The target is a bacterial type II toxin-antitoxin system toxin of the RelE/ParE family.

Target sequence: MTPVRFLRDAQRELVETARYYERCSSGLGGSFLDEIARVVEFLSNHPEAGRPLGSGYRRLLAQRFPYALIYRVTDKGVICVAVAHARRDPGYWRRRNRRST

Starting minibinder: MTVKELLEMFKELKEEFKKKADLKDPEAQHLVMMLEDVIDYLERFIKGGKKATESFIKALADKYNVNASLAEEIIKAQQ

All structures and binding effects described here were computed, so they are predictions and not experimental results.

The first variant, K63H in the binder's third helix, was predicted to bind more tightly than the starting design. The lysine had rested against target F42 and hydrogen-bonded to the backbone of target L61. Histidine kept both interactions and also reached target V39, while the neighboring binder residue Y64 settled against F42. A compact ring may suit this hydrophobic patch better than a flexible, charged chain. This variant became the current lead.

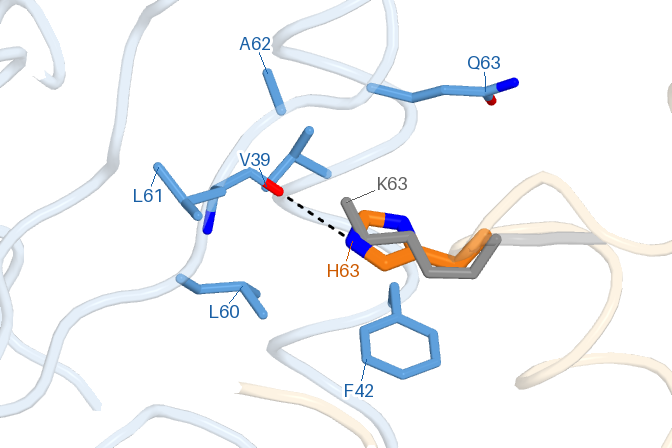
K63H near target V39, F42 and L61, with the old side chain in gray, the new one in orange and target residues in blue. These views use one predicted model apiece and draw its polar contacts as dashes; only those that persist from model to model count as bonds in the text.

Next door, Y64Q was predicted to be severely damaging. The tyrosine had lain against target F42, and with glutamine in its place the binder could no longer be positioned reliably on the target. The large aromatic ring may have supported the interface, the binder's own fold, or both.

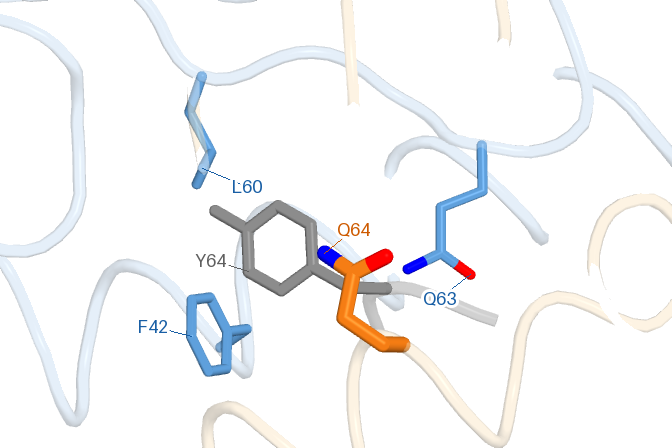
Y64Q with target F42, L60 and Q63.

L70I, farther along the third helix, was predicted to be tolerated, with no clear gain or loss. Leucine had made no consistent contact with the target, and isoleucine only grazed target Q63. Exchanging similar hydrophobic side chains seemed to matter little here, and the current lead kept its leucine.

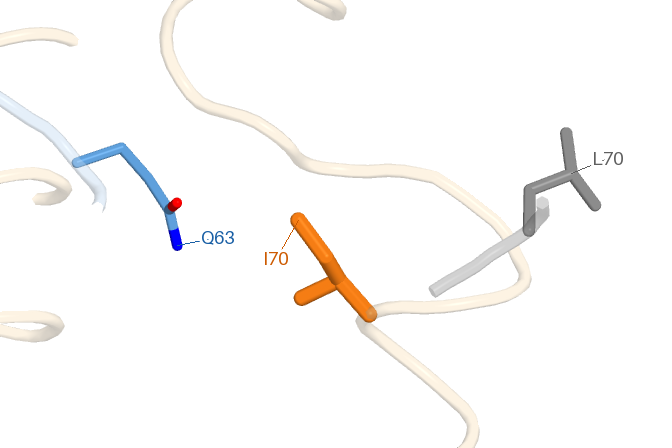
L70I near target Q63, with the old binder overlaid on the new pose.

With A68H, computed binding again stayed about level. Neither side chain at this third-helix position engaged the target consistently. Elsewhere, binder H30 lost a hydrogen bond to the backbone of target F65, at no evident cost. The change was not kept.

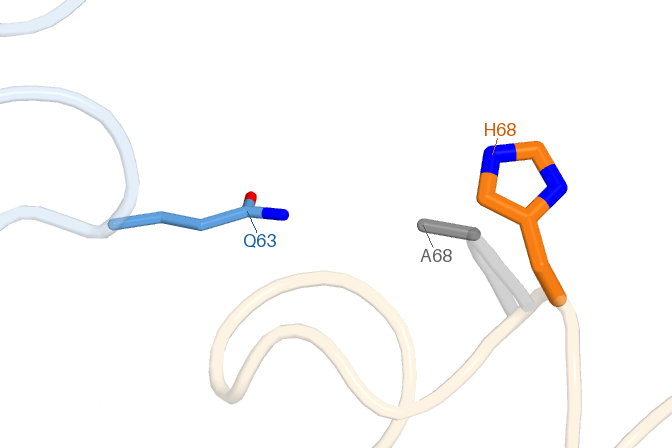
A68H with target Q63.

In the second helix, E36M was predicted to be neutral. Both glutamate and methionine took part in a backbone hydrogen bond with target R51, which suggests that the side chain's charge contributed little. A new contact between binder A59 and target H46 brought no clear benefit, and the current lead stood.

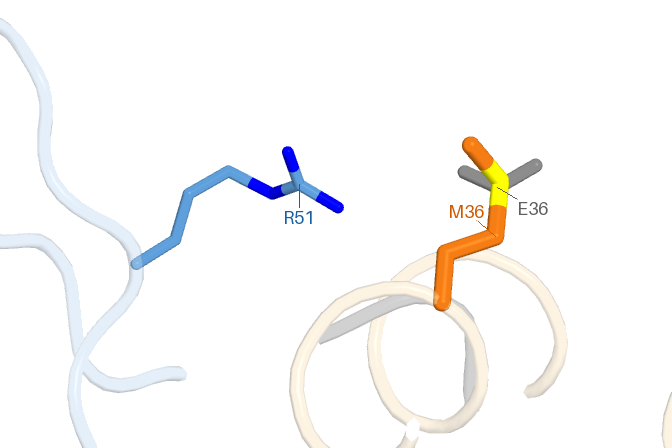
E36M beside target R51.

Y41L, also in the second helix, gave a predicted loss. The tyrosine had hydrogen-bonded to target E48 and lain along both E48 and A49 in a target loop. Leucine touched only A49. With a shorter reach and no hydroxyl group, it probably could not cover the loop as tyrosine had.

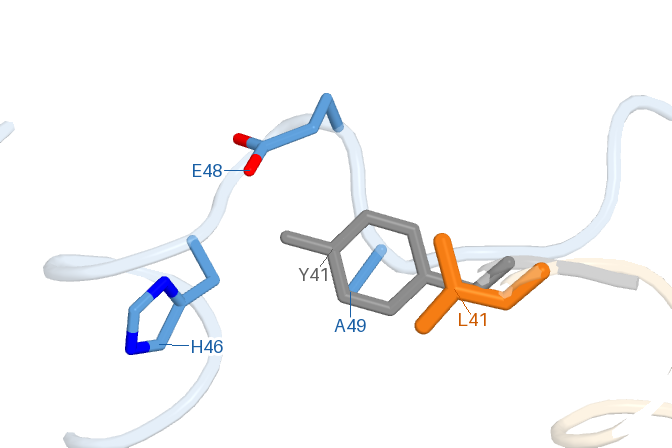
Y41L with target H46, E48 and A49.

Computed binding fell sharply with D37A. This second-helix aspartate had formed salt bridges with R51 and R59, both on target strands, and the alanine variant had no dependable binding pose. The carboxylate looked like an anchor, pairing with neighboring positive charges in a way that a methyl group cannot.

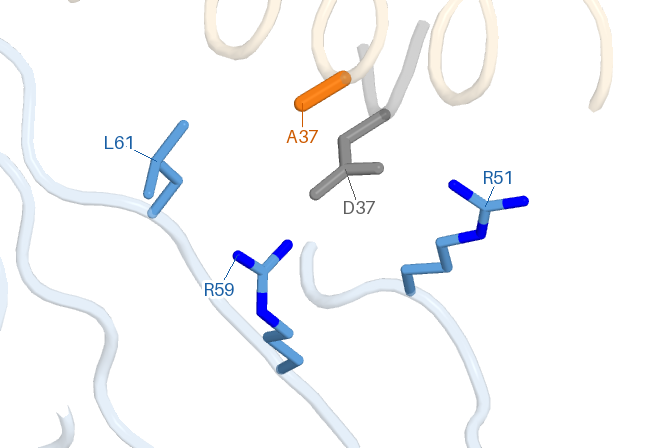
D37A with target R51, R59 and L61.

R44F was predicted to destabilize the complex. The arginine, on the second helix, had donated hydrogen bonds to the backbone of target E48, A49 and G50, despite lying near the like charge of target R58. Phenylalanine, whose side chain cannot donate such bonds, made no lasting contact. Binder D40 gained a salt bridge with target R51, but binder N65 lost its hydrogen bond to target Q63. Holding the loop backbone was apparently worth more than relieving the repulsion.

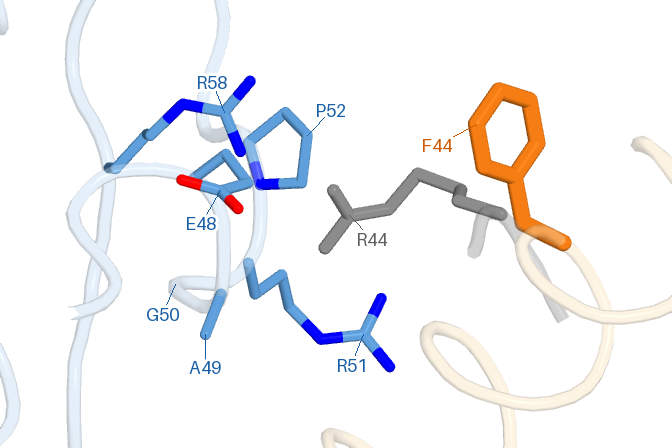
R44F with target E48, A49, G50 and R58.

V66R in the third helix was predicted to be advantageous. Valine had made no regular contact with the target. The much longer arginine formed a salt bridge with target E35, hydrogen-bonded to target Q63 and lay against Q63 and R38, despite the latter's positive charge.

The surrounding contacts shifted too. Binder E73 paired with target R64, and binder Y41 hydrogen-bonded to target H46. Meanwhile, binder H63 let go of target V39 and L61, and binder Y64 left target F42. The new polar interactions seem to have outweighed those losses, and the current lead now carried K63H/V66R.

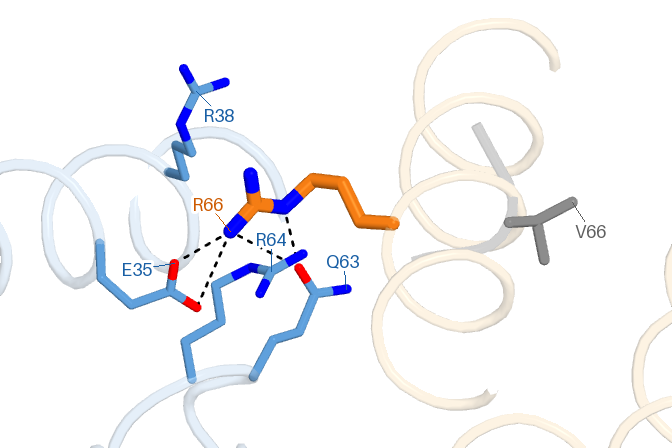
V66R with target E35, R38, Q63 and R64, with the old binder overlaid on the new pose.

Changing that arginine again, with R66Y, sent computed binding down. Tyrosine still reached the target, hydrogen-bonding to E35 and R64 and leaning on Q63 and R64. However, it gave up the salt bridge to E35, the hydrogen bond to Q63 and the contact with R38. A rigid, neutral ring seemed a poorer match for this polar patch than arginine's long chain and guanidinium tip.

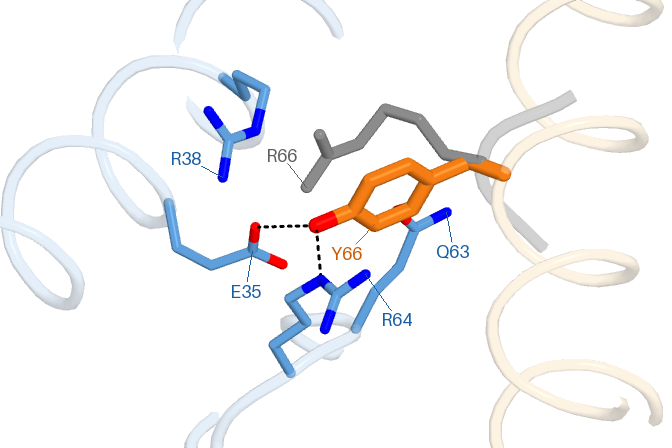
R66Y with target E35, R38, Q63 and R64.

The S55K variant was predicted to bind more weakly. Neither serine nor lysine at this third-helix site made a sustained target contact, so direct interactions did not explain the result. The effect may have been indirect: the bonds from binder Y41 to target H46 and from binder E73 to target R64 disappeared, although binder H63, Y64 and L70 picked up contacts.

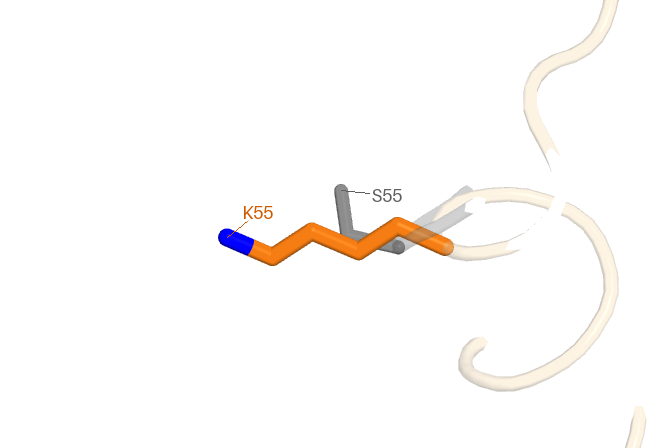
S55K, with the old binder overlaid on the new pose and no target residue close enough to draw.

Y41Q was predicted to be damaging. In the current lead, the tyrosine spanned target H46, E48 and A49 and hydrogen-bonded to H46. Glutamine bonded to the E48 backbone and touched A49 but lost H46, and binder R44 lost its own bond to the E48 backbone. Since both a hydrophobic and a polar replacement had fallen short, the loop probably favored tyrosine's combination of a broad ring and a polar tip.

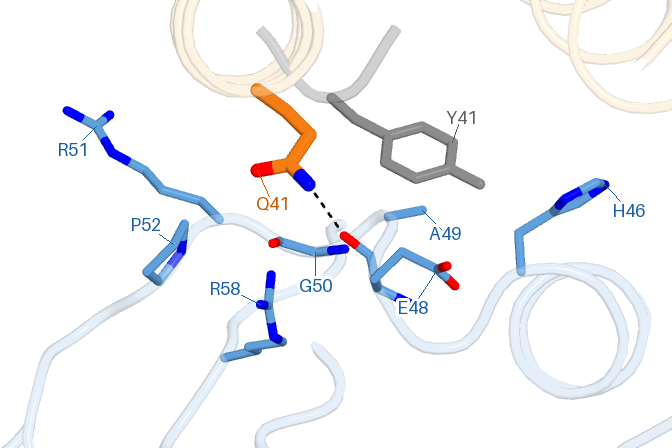
Y41Q with target H46, E48, A49 and G50.

Another predicted loss came from M34T in the second helix. Threonine touched target L61 and Q63, just as methionine had, so the identity of their partners did not account for the difference. A short, branched, polar side chain may fill that space less well, and it is also less favorable in a helix. Several third-helix contacts rearranged, and the salt bridge from binder E73 to target R64 was lost.

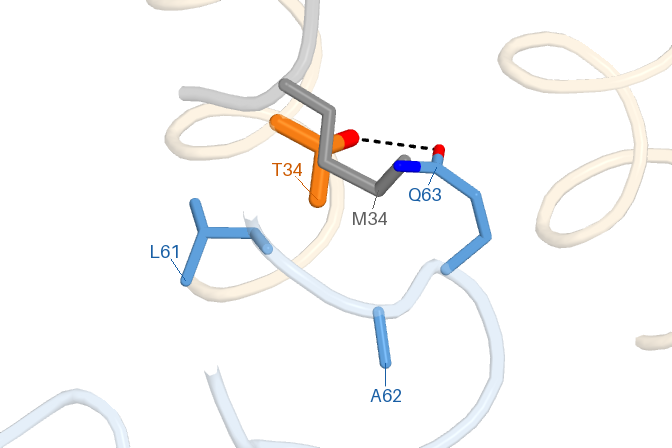
M34T with target L61, A62 and Q63.

D37K was predicted to destabilize the complex severely. It put a positive charge where aspartate had bridged target R51 and R59, and no trustworthy pose emerged. Repulsion was likely, although the alanine variant had already suggested that losing the carboxylate was enough to unsettle the interface.

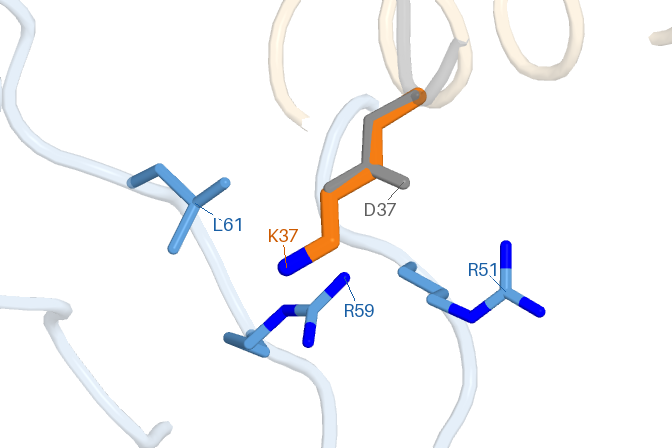
D37K with target R51, R59 and L61, with the variant overlaid on the earlier design's pose.

F56L, in the third helix, produced a large predicted gain. Leucine sat against target H46, as phenylalanine had. Around it, binder A59 came into contact with target F42 and binder D40 with target R51, while binder Y41 lost its hydrogen bond to H46. The smaller side chain may have let the helices settle more snugly, though these modest shifts did not fully explain the size of the effect. F56L joined K63H/V66R in the current lead.

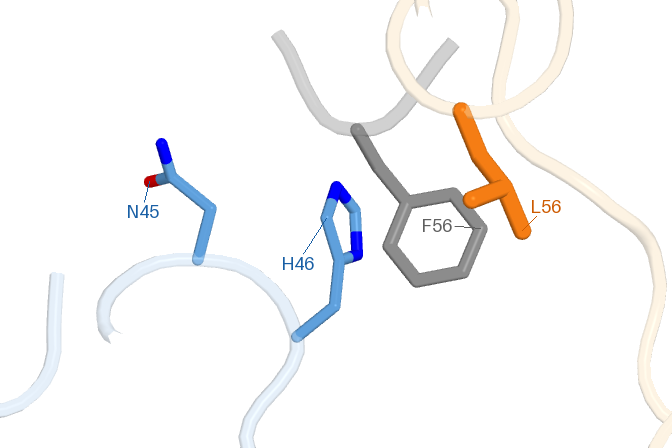
F56L with target N45 and H46.

With H30Y, computed binding went down steeply. The second-helix histidine had nestled against target L61 and P66 and hydrogen-bonded to the backbone of target A62 and F65. Tyrosine kept all of these, added contacts with A62, F65 and A86, and bonded to the backbone of Y67.

Elsewhere, however, binder R66 lost its hold on target R38 and its hydrogen bond to Q63, and binder D40 left target R51, even as binder H63 regained earlier contacts. The larger ring may have nudged the rest of the binder out of its preferred position. A richer set of local contacts had not made a better design.

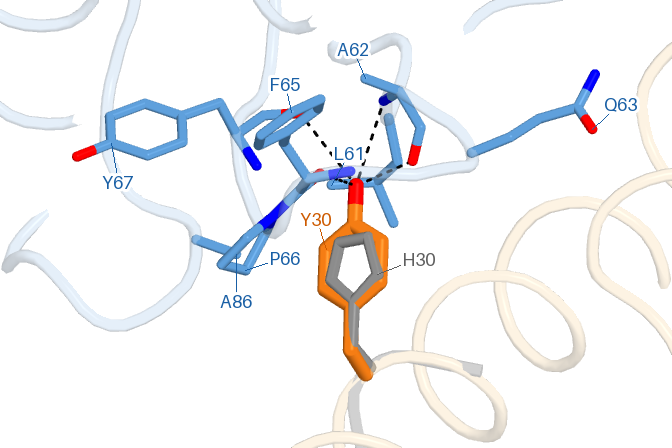
H30Y with target L61, A62, F65, P66, Y67 and A86.

R66K was predicted to bind much more weakly. In the current lead, the arginine lay against target R38 and Q63 and hydrogen-bonded to Q63, although its salt bridge with E35 was not evident in this pose. Lysine held no consistent target contact. The bonds from binder E73 to target R64 and from binder R44 to the target A49 backbone also vanished. Positive charge alone was evidently insufficient, which points to the reach and flat, hydrogen-bonding face of arginine's guanidinium group.

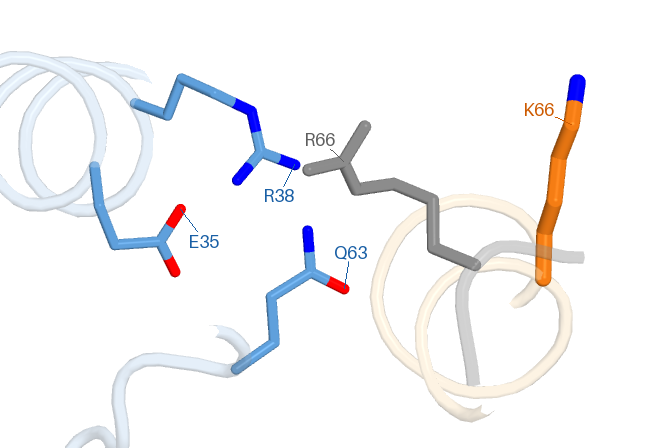
R66K with target E35, R38 and Q63.

L70I, now in the K63H/V66R/F56L background, was predicted to stabilize the complex. Leucine had only brushed target Q63 and R64, whereas isoleucine fitted against both, and binder H63 gained a backbone hydrogen bond with Q63. The same change had been neutral before V66R and F56L. Those changes may have positioned the third helix so that isoleucine's different branching could matter. This variant became the current lead.

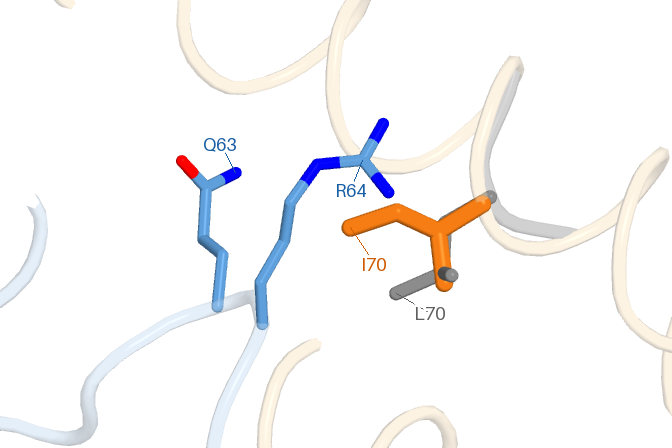
L70I with target Q63 and R64.

D37E led to a predicted loss. Aspartate had formed salt bridges with both target R51 and R59. The longer glutamate kept the one to R59 but left R51, lying against target L60 and L61 and hydrogen-bonding to the L61 backbone. Binder D40 also lost touch with R51. Keeping the negative charge preserved a credible pose, unlike alanine or lysine, but aspartate's length seemed better suited to engaging both arginines.

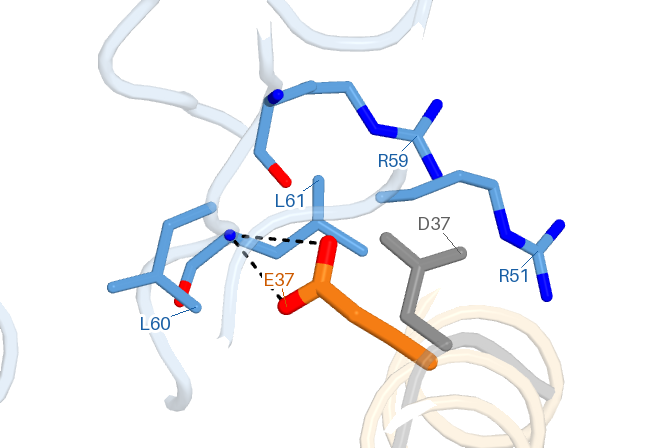
D37E with target R51, R59, L60 and L61.

The best design overall carried F56L/K63H/V66R/L70I, all in the third helix. It had a confidently modelled interface and was predicted to bind much more tightly than the starting design.

Final design: MTVKELLEMFKELKEEFKKKADLKDPEAQHLVMMLEDVIDYLERFIKGGKKATESLIKALADHYNRNASIAEEIIKAQQ

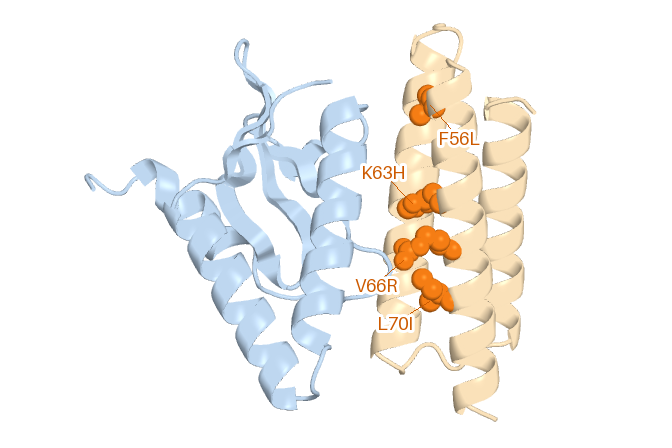
The final complex, with the target in pale blue, the binder in pale orange and the side chains that differ from the start as orange spheres.

For this target, the predictions favor a second helix anchored by a short acidic side chain, D37, facing target R51 and R59. On one side of that anchor, they favor the aromatic, hydrogen-bonding Y41 against the target loop around E48, with R44 donating hydrogen bonds to the loop's backbone. On the other, they favor a compact H30 bonding to the backbone of target A62 and F65, and a flexible, hydrophobic M34 over target L61 and Q63.

On the third helix, the predictions favor leucine at 56 against target H46, histidine at 63, and arginine at 66 reaching target E35, R38 and Q63. With those in place, isoleucine at 70 fits against target Q63 and R64. Y64 is worth retaining, even though it made no steady target contact in the final model, while positions 36 and 68 each tolerated the change tried there.

The predictions argue against removing, reversing or lengthening the acidic side chain at binder position 37, and against trading away Y41 or R44. They also disfavor tyrosine at 30, threonine at 34, lysine at 55, and lysine or tyrosine at 66. Matching a charge or adding contacts was not enough on this surface, where the length and shape of a side chain appeared to matter as well.